Side-chain preferences of an antibody Fv modelled against a DUF7673 protein

A helical phenylalanine, approached by two antibody loops at once, is the most distinctive residue of the site examined here on a DUF7673 family protein from Comamonas. The binder is an antibody Fv. All structures and changes in binding described below come from calculation, not experiment.

The target sequence, which may be one domain of the protein, is: MPTDHPRLIDAELLAQLREAMKPMSPEEVARGKAALQRLFEFAQGFSGQPQKVACFLLSLYDSSRFTFDMTDLRALDKPVIQDCIAVLYMNSVRHNNVEKDIDGGEEALELLAARWNLGVQCEL

The starting Fv is: VH: EVQLQQSGAELVKPGSSVKISCKTSGDTNTYYWMNWVKQSHGKSLEWIGNISMYYEITRYNQKFKGKATLTVDKSSSTAYIQLNSLTSEDSAVYYCARPPTFSVERPTHTLDYWGQGTTLTVSS VL: DIVMTQSPASLSASVGDTVTITCRASEFIRIALTWYQQKQGGSPQLLVYAASRLADAVPSRFSGSGSGTQFSLKINRLQPEDFGTYYCQHTYSPPFAFGGGTKLEIK

Folding the sequences together gives this model.
Amino acid sequence: MPTDHPRLIDAELLAQLREAMKPMSPEEVARGKAALQRLFEFAQGFSGQPQKVACFLLSLYDSSRFTFDMTDLRALDKPVIQDCIAVLYMNSVRHNNVEKDIDGGEEALELLAARWNLGVQCEL
Amino acid sequence: EVQLQQSGAELVKPGSSVKISCKTSGDTNTYYWMNWVKQSHGKSLEWIGNISMYYEITRYNQKFKGKATLTVDKSSSTAYIQLNSLTSEDSAVYYCARPPTFSVERPTHTLDYWGQGTTLTVSS
Amino acid sequence: DIVMTQSPASLSASVGDTVTITCRASEFIRIALTWYQQKQGGSPQLLVYAASRLADAVPSRFSGSGSGTQFSLKINRLQPEDFGTYYCQHTYSPPFAFGGGTKLEIK
């Protein structure tokens, strides 16, 4: 489809726009926030999966400083992947910074970064 | 408010197995890592491993691989350690211990909450 | 694996004394060093974390210091309730080894 028709909005595109603009239900928000908090607490662990989840969360917090290799999702157990997907969905739909939904906010995420940034466990 | 209650003392024969429980009260979240520690004769402390209560992902001290198996029942906020092929060298006090919920003032790698200990005696 | 060497193994002191307990890591652990106190018949209790930060309700007569591989716990003006066994632990990388302990006894 090389050519676009800017004046035409078909029913399929309009339905997609309406669905994309639909707010999350309170139940969906609660599940997403719980998933985010679970991942944050899991990332307080060591090496392996906790490290990859820390990078995932930090990249959502500040993508200019932290990168996440999306293929690292393949190294996570299924329940962890499911929570990462829930967080990605909530982050995309609500357009809300992850630090606003984590206990301790920006300070908590900066401490997480300090923990992992040097390849060490705790630097506090 | 957070309290860890362990199962009672065990007297068992060599070669058998035992399962020690640790129930958390005062905190309904299962997002934390539960740790297990062995104390021989009221002296040296050894870290056995930890388990993510929610994801059930384990990390073991290599010394205890094959000896210890960590599991959880997150619906009851209870963690378990199973010790197999018991010998007199396994006689010790076993503790569960965990960090608090994360805060900027308290890193999650510290063991703030300890169970009362479970004395295991392995005798013929 | 990182080995924690704690000294002395035992220490006799009087109420009012100042004592220092040391802990050395076999590898660099930055400030990932925790101190616990265990009284007879009890479980370990958190005393100091991040090498120098006091846990809640810990009296200011306790102080921790050090970084890298050398750490100390200092107790000023010992009180009767301070006698017991002290352990360091690193939390730098698994396994999270403890020091051998220092038994602090009343003279």
């Amino acid at each position: 489809m090389p050519t676009d028709h800017p004046r035409l909005i078909d029913a399929e595109l309009l339905a997609q726009l309406r669905e994309a603009m639909k707010p999350m239900s309170p139940e969906e928000v609660a599940r997403g926030k719980a998933a985010l908090q679970r991942l944050f607490e899991f990332a307080q662990g060591f090496s392996g999966q906790p490290q990859k989840v820390a990078c995932f969360l930090l990249s959502l917090y500040d993508s200019s400083r932290f990168t996440f290799d999306m293929t690292d999702l393949r190294a996570l157990d299924k329940p962890v992947i499911q929570d990462c997907i829930a967080v990605l969905y909530m982050n995309s739909v609500r357009h809300n910074n992850v630090e606003k939904d984590i206990d301790g906010g920006e300070e908590a995420l900066e401490l997480l970064a300090a923990r992992w940034n040097l390849g060490v466990q705790c630097e506090l | 408010e957070v309290q860890l209650q362990q199962s009672g003392a065990e007297l068992v024969k060599p070669g058998s197995s035992v399962k020690i429980s640790c129930k958390t009260s005062g905190d309904t979240n299962t997002y934390y890592w539960m740790n297990w520690v062995k104390q021989s004769h009221g002296k040296s402390l050894e870290w056995i491993g930890n388990i993510s209560m929610y994801y059930e992902i384990t990390r073991y001290n290599q010394k205890f691989k094959g000896k210890a198996t960590l599991t959880v029942d997150k619906s009851s906020s209870t963690a378990y350690i199973q010790l197999n092929s018991l010998t007199s060298e396994d006689s010790a006090v076993y503790y569960c211990a965990r960090p608090p919920t994360f805060s900027v003032e308290r890193p999650t790698h510290t063991l703030d909450y300890w169970g009362q200990g479970t004395t295991l005696t392995v005798s013929s | 694996d990182i080995v924690m060497t704690q000294s002395p193994a035992s220490l006799s002191a009087s109420v009012g004394d100042t004592v220092t307990i040391t802990c050395r890591a076999s590898e660099f652990i930055r400030i990932a060093l925790t101190w616990y106190q265990q009284k007879q018949g009890g479980s370990p209790q958190l005393l100091v974390y991040a090498a120098s930060r006091l846990a809640d309700a810990v009296p200011s007569r306790f102080s921790g210091s050090g970084s890298g591989t050398q750490f100390s716990l200092k107790i000023n003006r010992l009180q009767p309730e301070d006698f017991g066994t002290y352990y360091c632990q690193h939390t730098y990388s698994p396994p999270f080894a403890f020091g051998g302990g220092t038994k602090l006894e009343i003279k």

Binder residues are marked HC (heavy chain) or LC (light chain) and numbered sequentially along each chain; unmarked residues belong to the target. Initially, CDR-H1 and CDR-H2 surround that phenylalanine, Phe42, while CDR-H3 reaches Phe40, Gln44 and Leu111, and CDR-L3 meets Phe46. Each mutant is compared with the parent sequence, the best design up to that point.

LC R30K with LC P94G leaves predicted binding about the same, and neither is kept. The arginine's contact with Leu118 gives way to a lysine grazing Ala114. The glycine only brushes Phe46, where the proline had rested, but HC Trp47 now meets that ring, possibly compensating.

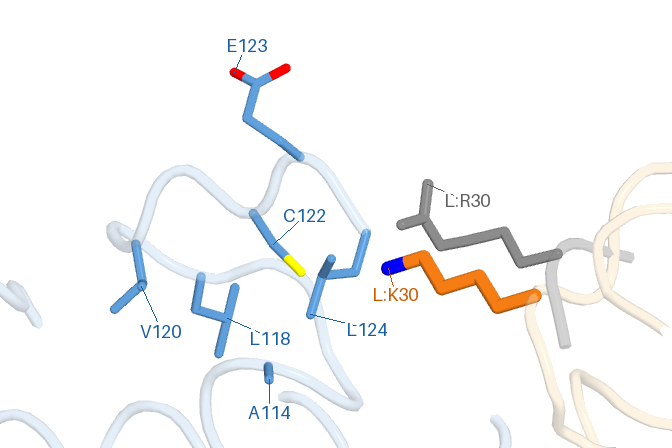
LC R30K near Ala114 and Leu118, with the old side chain gray, the new one orange and target residues blue. The close-ups each come from a single predicted structure, whose polar contacts are dashed; the text counts only contacts that most of the models share.

HC Y55A with LC S93I is strongly disfavored by the calculation, which finds no reliable binding mode. HC Tyr55 lies against Arg38, Phe42, Pro79 and Val80 and hydrogen-bonds to Asp83, a span alanine cannot cover. Since LC Ser93 has no stable contact, the tyrosine is the likelier loss.

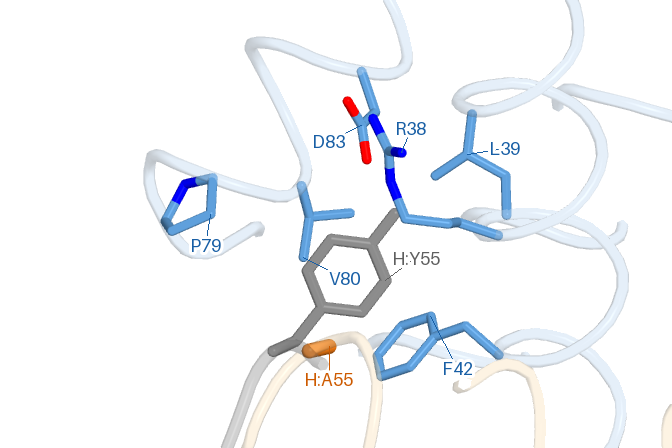
HC Y55A, overlaid on the parent pose, beside Phe42, Pro79, Val80 and Asp83.

The mutant HC N29S, HC P107L, HC H109S is a poorer predicted binder. In CDR-H3, HC Ser109 retains the histidine's hydrogen bond to the Gln44 backbone but loses Phe46 and Arg115, while HC Leu107 gains Leu111. HC position 29 makes no steady contact either way. The new leucine contact apparently fails to offset the losses.

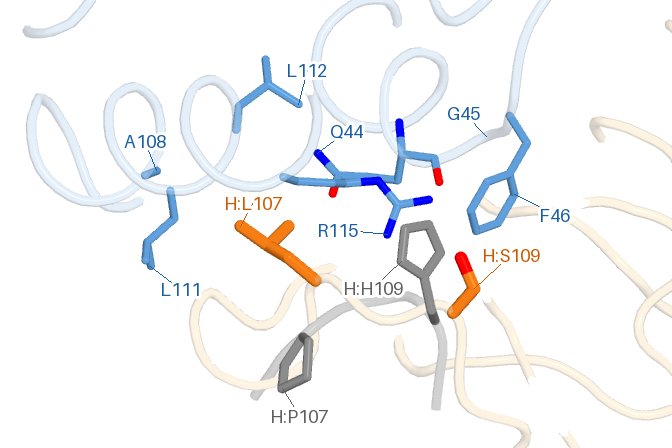
HC H109S and HC P107L near Gln44, Phe46, Leu111 and Arg115.

With HC H109M and LC S93K, the modelled interface improves, and this becomes the parent sequence. Methionine gives up the histidine's hydrogen bonds but still lies along Gln44 and Phe46, so nonpolar bulk may matter more here than polar bonding. LC Lys93 finds no steady partner, though its contribution cannot be excluded.

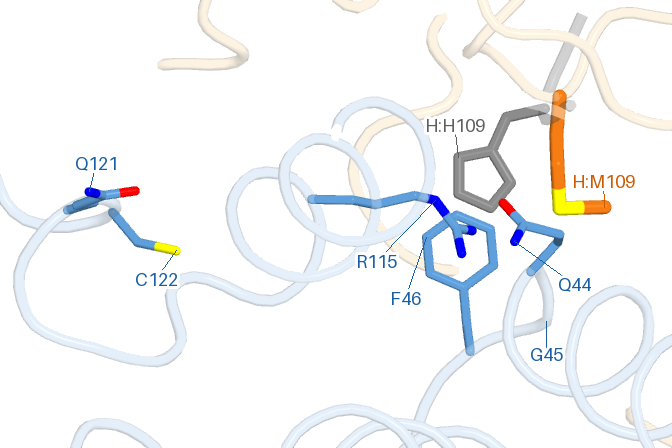
HC H109M beside Gln44, Phe46 and Arg115.

Combining HC Y55N, HC I57T and LC P94F is expected to reduce affinity greatly, and no trustworthy pose emerges. Smaller, more polar residues replace the tyrosine and the neighboring isoleucine, which touches Phe42 and Asp77. Stripping this CDR-H2 surface is a plausible cause, although the larger LC residue might also crowd Phe46.

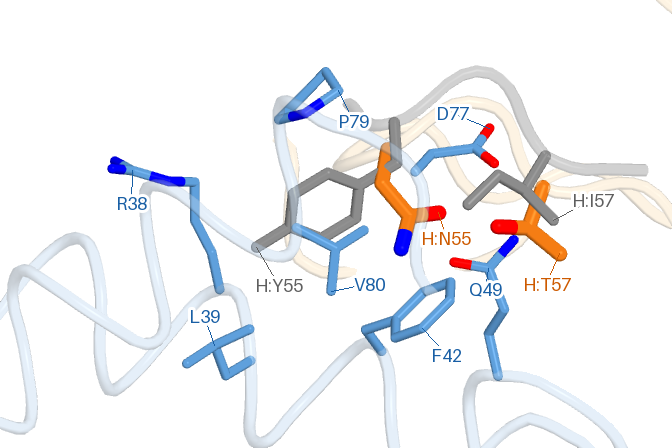
HC Y55N and HC I57T, superimposed on the parent pose, near Phe42, Asp77 and Pro79.

HC W33F with HC V104N is far inferior by the score. In CDR-H1, phenylalanine keeps Phe42 and Gly45 but loses Pro50 and the indole's hydrogen bond to the Phe42 backbone. Of the valine's partners, Gly104, Glu107, Ala108 and Leu111, asparagine retains only the last. HC Phe102 also loses its backbone bond to Glu41, so the damage may come from either side.

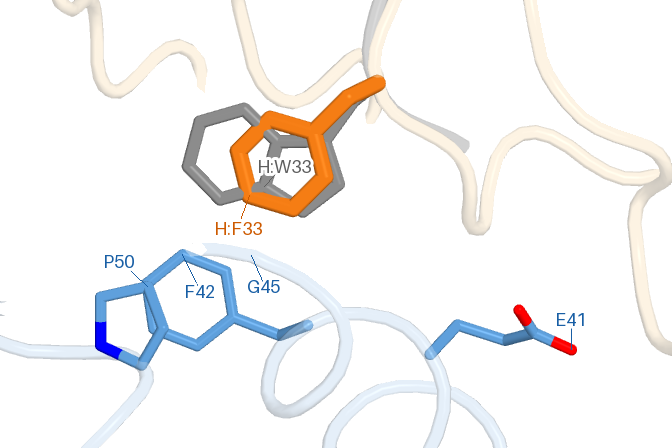
HC W33F beside Phe42, Gly45 and Pro50.

LC P94G with LC P95D gives a better predicted binder, and both are carried forward. Glycine trades the proline's hold on Phe46 for light contact with Gly45, Phe46, Arg115 and Trp116, and HC Arg59 takes over from HC Met109 against Phe46. The aspartate has no stable partner. Removing both prolines may let CDR-L3 settle differently; the earlier mutant with this glycine brought no gain.

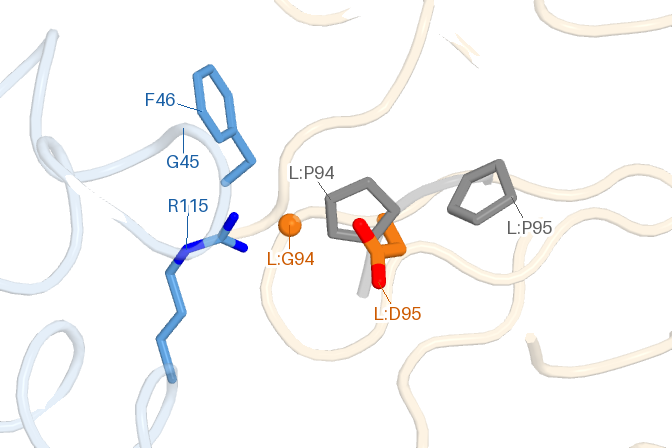
LC P94G and LC P95D near Gly45, Phe46 and Arg115, with the parent laid onto the new pose.

On introducing HC Y54H and HC F102G, the modelled interface deteriorates sharply. Histidine preserves the tyrosine's contact with Arg38. Glycine keeps the backbone bond to Glu41 but vacates the space among Phe40, Gln44, Ala108 and Leu111, and HC Val104 loses the latter two as well. The phenyl ring therefore seems to anchor CDR-H3.

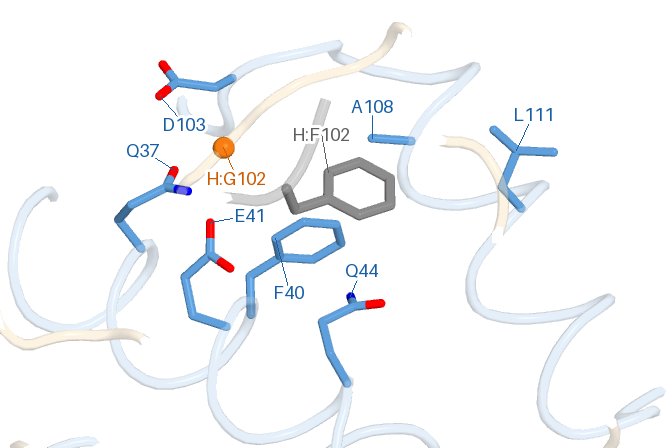
HC F102G among Phe40, Gln44, Ala108 and Leu111.

HC W33K, HC F102L and HC V104H together are disfavored by the calculation. Lysine hydrogen-bonds to the Phe42 and Gln44 backbones but loses Gly45 and Pro50. Leucine abandons the phenylalanine's site for Asp103, and histidine lets go of Glu107 and Leu111. New bonds from HC Ser103 to Glu41 and Arg115 seem a poor exchange for the nonpolar contacts.

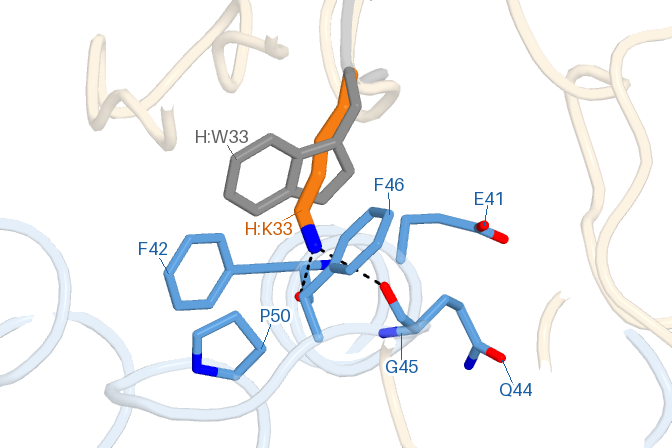
HC W33K near Phe42, Gln44, Gly45 and Pro50.

The mutant HC Y31W, HC Y55S, HC F102D is a much poorer predicted binder, without a dependable pose. It enlarges the ring lying along Gln37, Arg38 and Glu41, removes the one that reaches Asp83, and offers a carboxylate to Phe40 and Leu111. Any of these could be responsible.

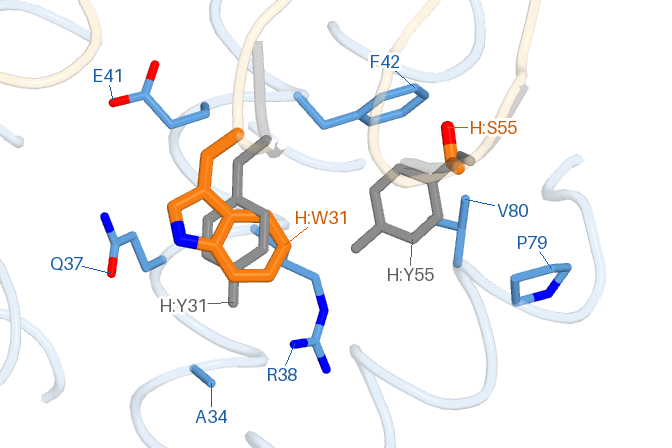
HC Y31W and HC Y55S, placed on the parent pose, near Gln37, Arg38, Glu41 and Phe42.

HC R59H, HC T101N and LC G94Y leave the score essentially unchanged and are not retained. Histidine holds Phe46, as the arginine did, and adds Ser47; asparagine skims Glu41 like the threonine. The tyrosine replaces the glycine's faint contacts by meeting Ser47 and hydrogen-bonding to Gln51. Why these additions bring no gain is unclear.

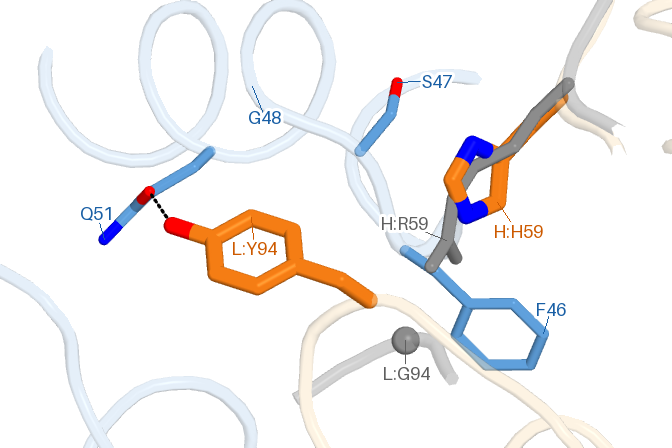
LC G94Y and HC R59H near Phe46, Ser47 and Gln51, with the parent overlaid on the new pose.

HC W33F, HC S52F and LC T91D are expected to enhance affinity, and all enter the parent sequence. HC Phe33 again forfeits Pro50 and the backbone bond, but now reaches Phe46. HC Phe52 covers Glu41 as well as the serine's partner, Phe42. LC Asp91 forms a salt bridge with Arg115, which threonine merely approached. The two rings may complement each other, although the ion pair could equally drive the gain.

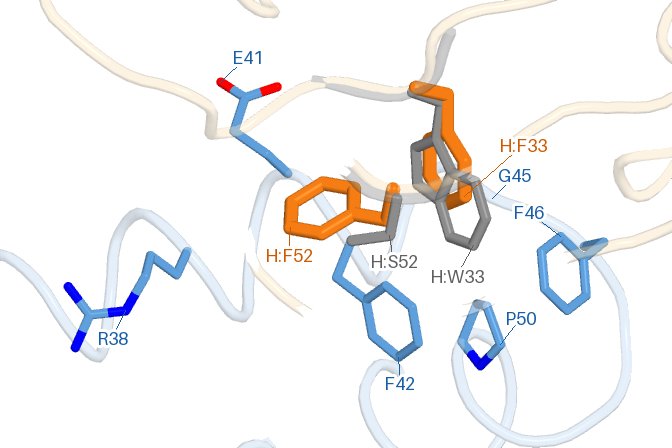
HC W33F and HC S52F around Glu41, Phe42 and Phe46.

The double reversion HC F52S, LC G94P is inferior by the score. Serine touches Phe42 but not Glu41, while proline regains firm contact with Phe46. The LC Asp91 salt bridge disappears, perhaps because proline constrains the loop, as does a hydrogen bond from HC Tyr31 to Arg38.

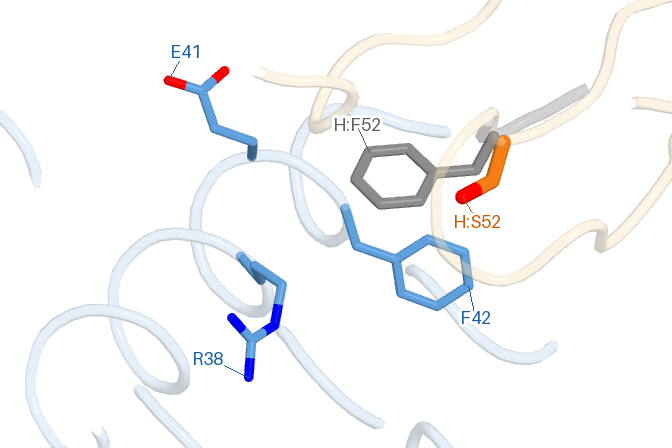
HC F52S beside Arg38, Glu41 and Phe42.

The modelled interface deteriorates with HC F33L and HC F52Y. Tyrosine keeps the ring's contacts and adds a hydrogen bond to the Arg38 backbone, whereas leucine retains Phe46 but loses Phe42 and Gly45. The reduced coverage at HC position 33 is the more obvious explanation.

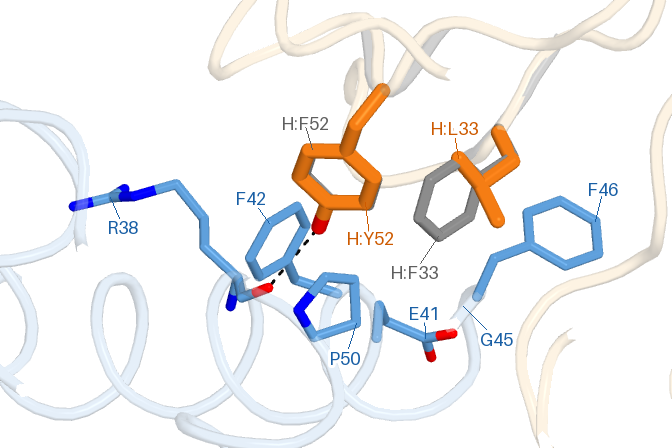
HC F52Y and HC F33L near Arg38, Phe42, Gly45 and Phe46.

HC F33Y with HC Y55W is expected to lower affinity. HC Tyr33 bonds to the Phe42 backbone but leaves Phe46. Tryptophan adds Arg38 and Leu39, yet no longer hydrogen-bonds to Asp83. HC Phe102 also shifts toward Gln37, away from Phe40, Glu41 and Gln44, suggesting that the added bulk disturbs the wider fit.

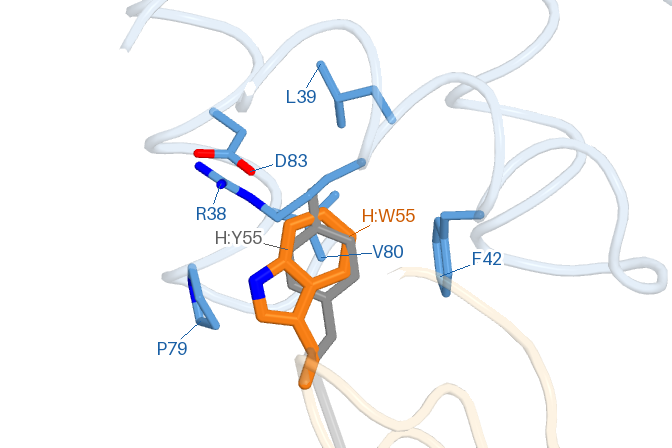
HC Y55W among Arg38, Leu39, Phe42 and Asp83.

Pairing HC Y31F with HC F52S yields a poorer predicted binder. HC Phe31 still lies along Gln37, Arg38 and Glu41 but lacks the hydroxyl to bond with Arg38, and serine again uncovers Glu41. Both reversions to HC Ser52 thus fare badly, though neither isolates it.

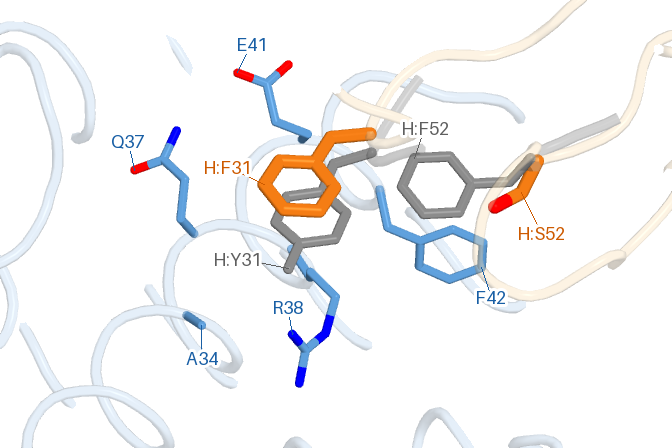
HC Y31F and HC F52S near Gln37, Arg38, Glu41 and Phe42.

The best design overall carries HC W33F, S52F and H109M, with LC T91D, S93K, P94G and P95D. It is a far better predicted binder than the starting Fv, and its interface is modelled with confidence.

Its sequence is: VH: EVQLQQSGAELVKPGSSVKISCKTSGDTNTYYFMNWVKQSHGKSLEWIGNIFMYYEITRYNQKFKGKATLTVDKSSSTAYIQLNSLTSEDSAVYYCARPPTFSVERPTMTLDYWGQGTTLTVSS VL: DIVMTQSPASLSASVGDTVTITCRASEFIRIALTWYQQKQGGSPQLLVYAASRLADAVPSRFSGSGSGTQFSLKINRLQPEDFGTYYCQHDYKGDFAFGGGTKLEIK

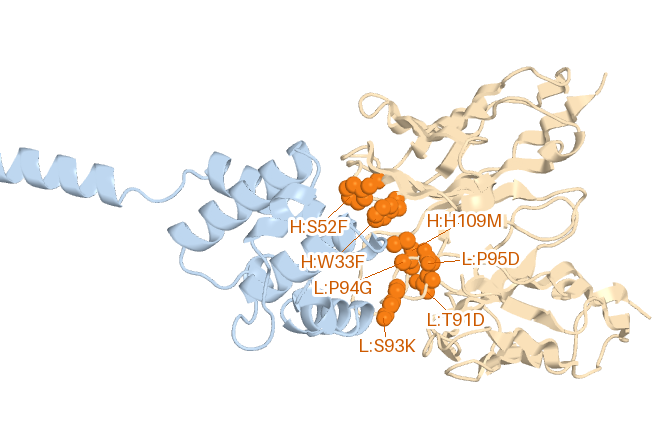
The final complex, with the target pale blue, the binder pale orange and side chains that differ from the start as orange spheres.

Because mutations always came in groups, the preferences of single positions remain inferences. The predictions favor an aromatic enclosure of Phe42: phenylalanines at HC 33 and 52, and a tyrosine at HC 55 that covers Pro79 and Val80 while bonding to Asp83. A second anchor, HC Phe102, fills the space between Phe40 and Leu111, supported by nonpolar HC Val104. Around these, the calculation favors HC Tyr31 against Arg38, HC Met109 along Gln44, and LC Asp91 opposite Arg115, in a CDR-L3 without its paired prolines. It disfavors small or polar replacements at HC 55 and 102, polar ones at HC 104, and extra hydrogen bonds obtained at the expense of close nonpolar contact.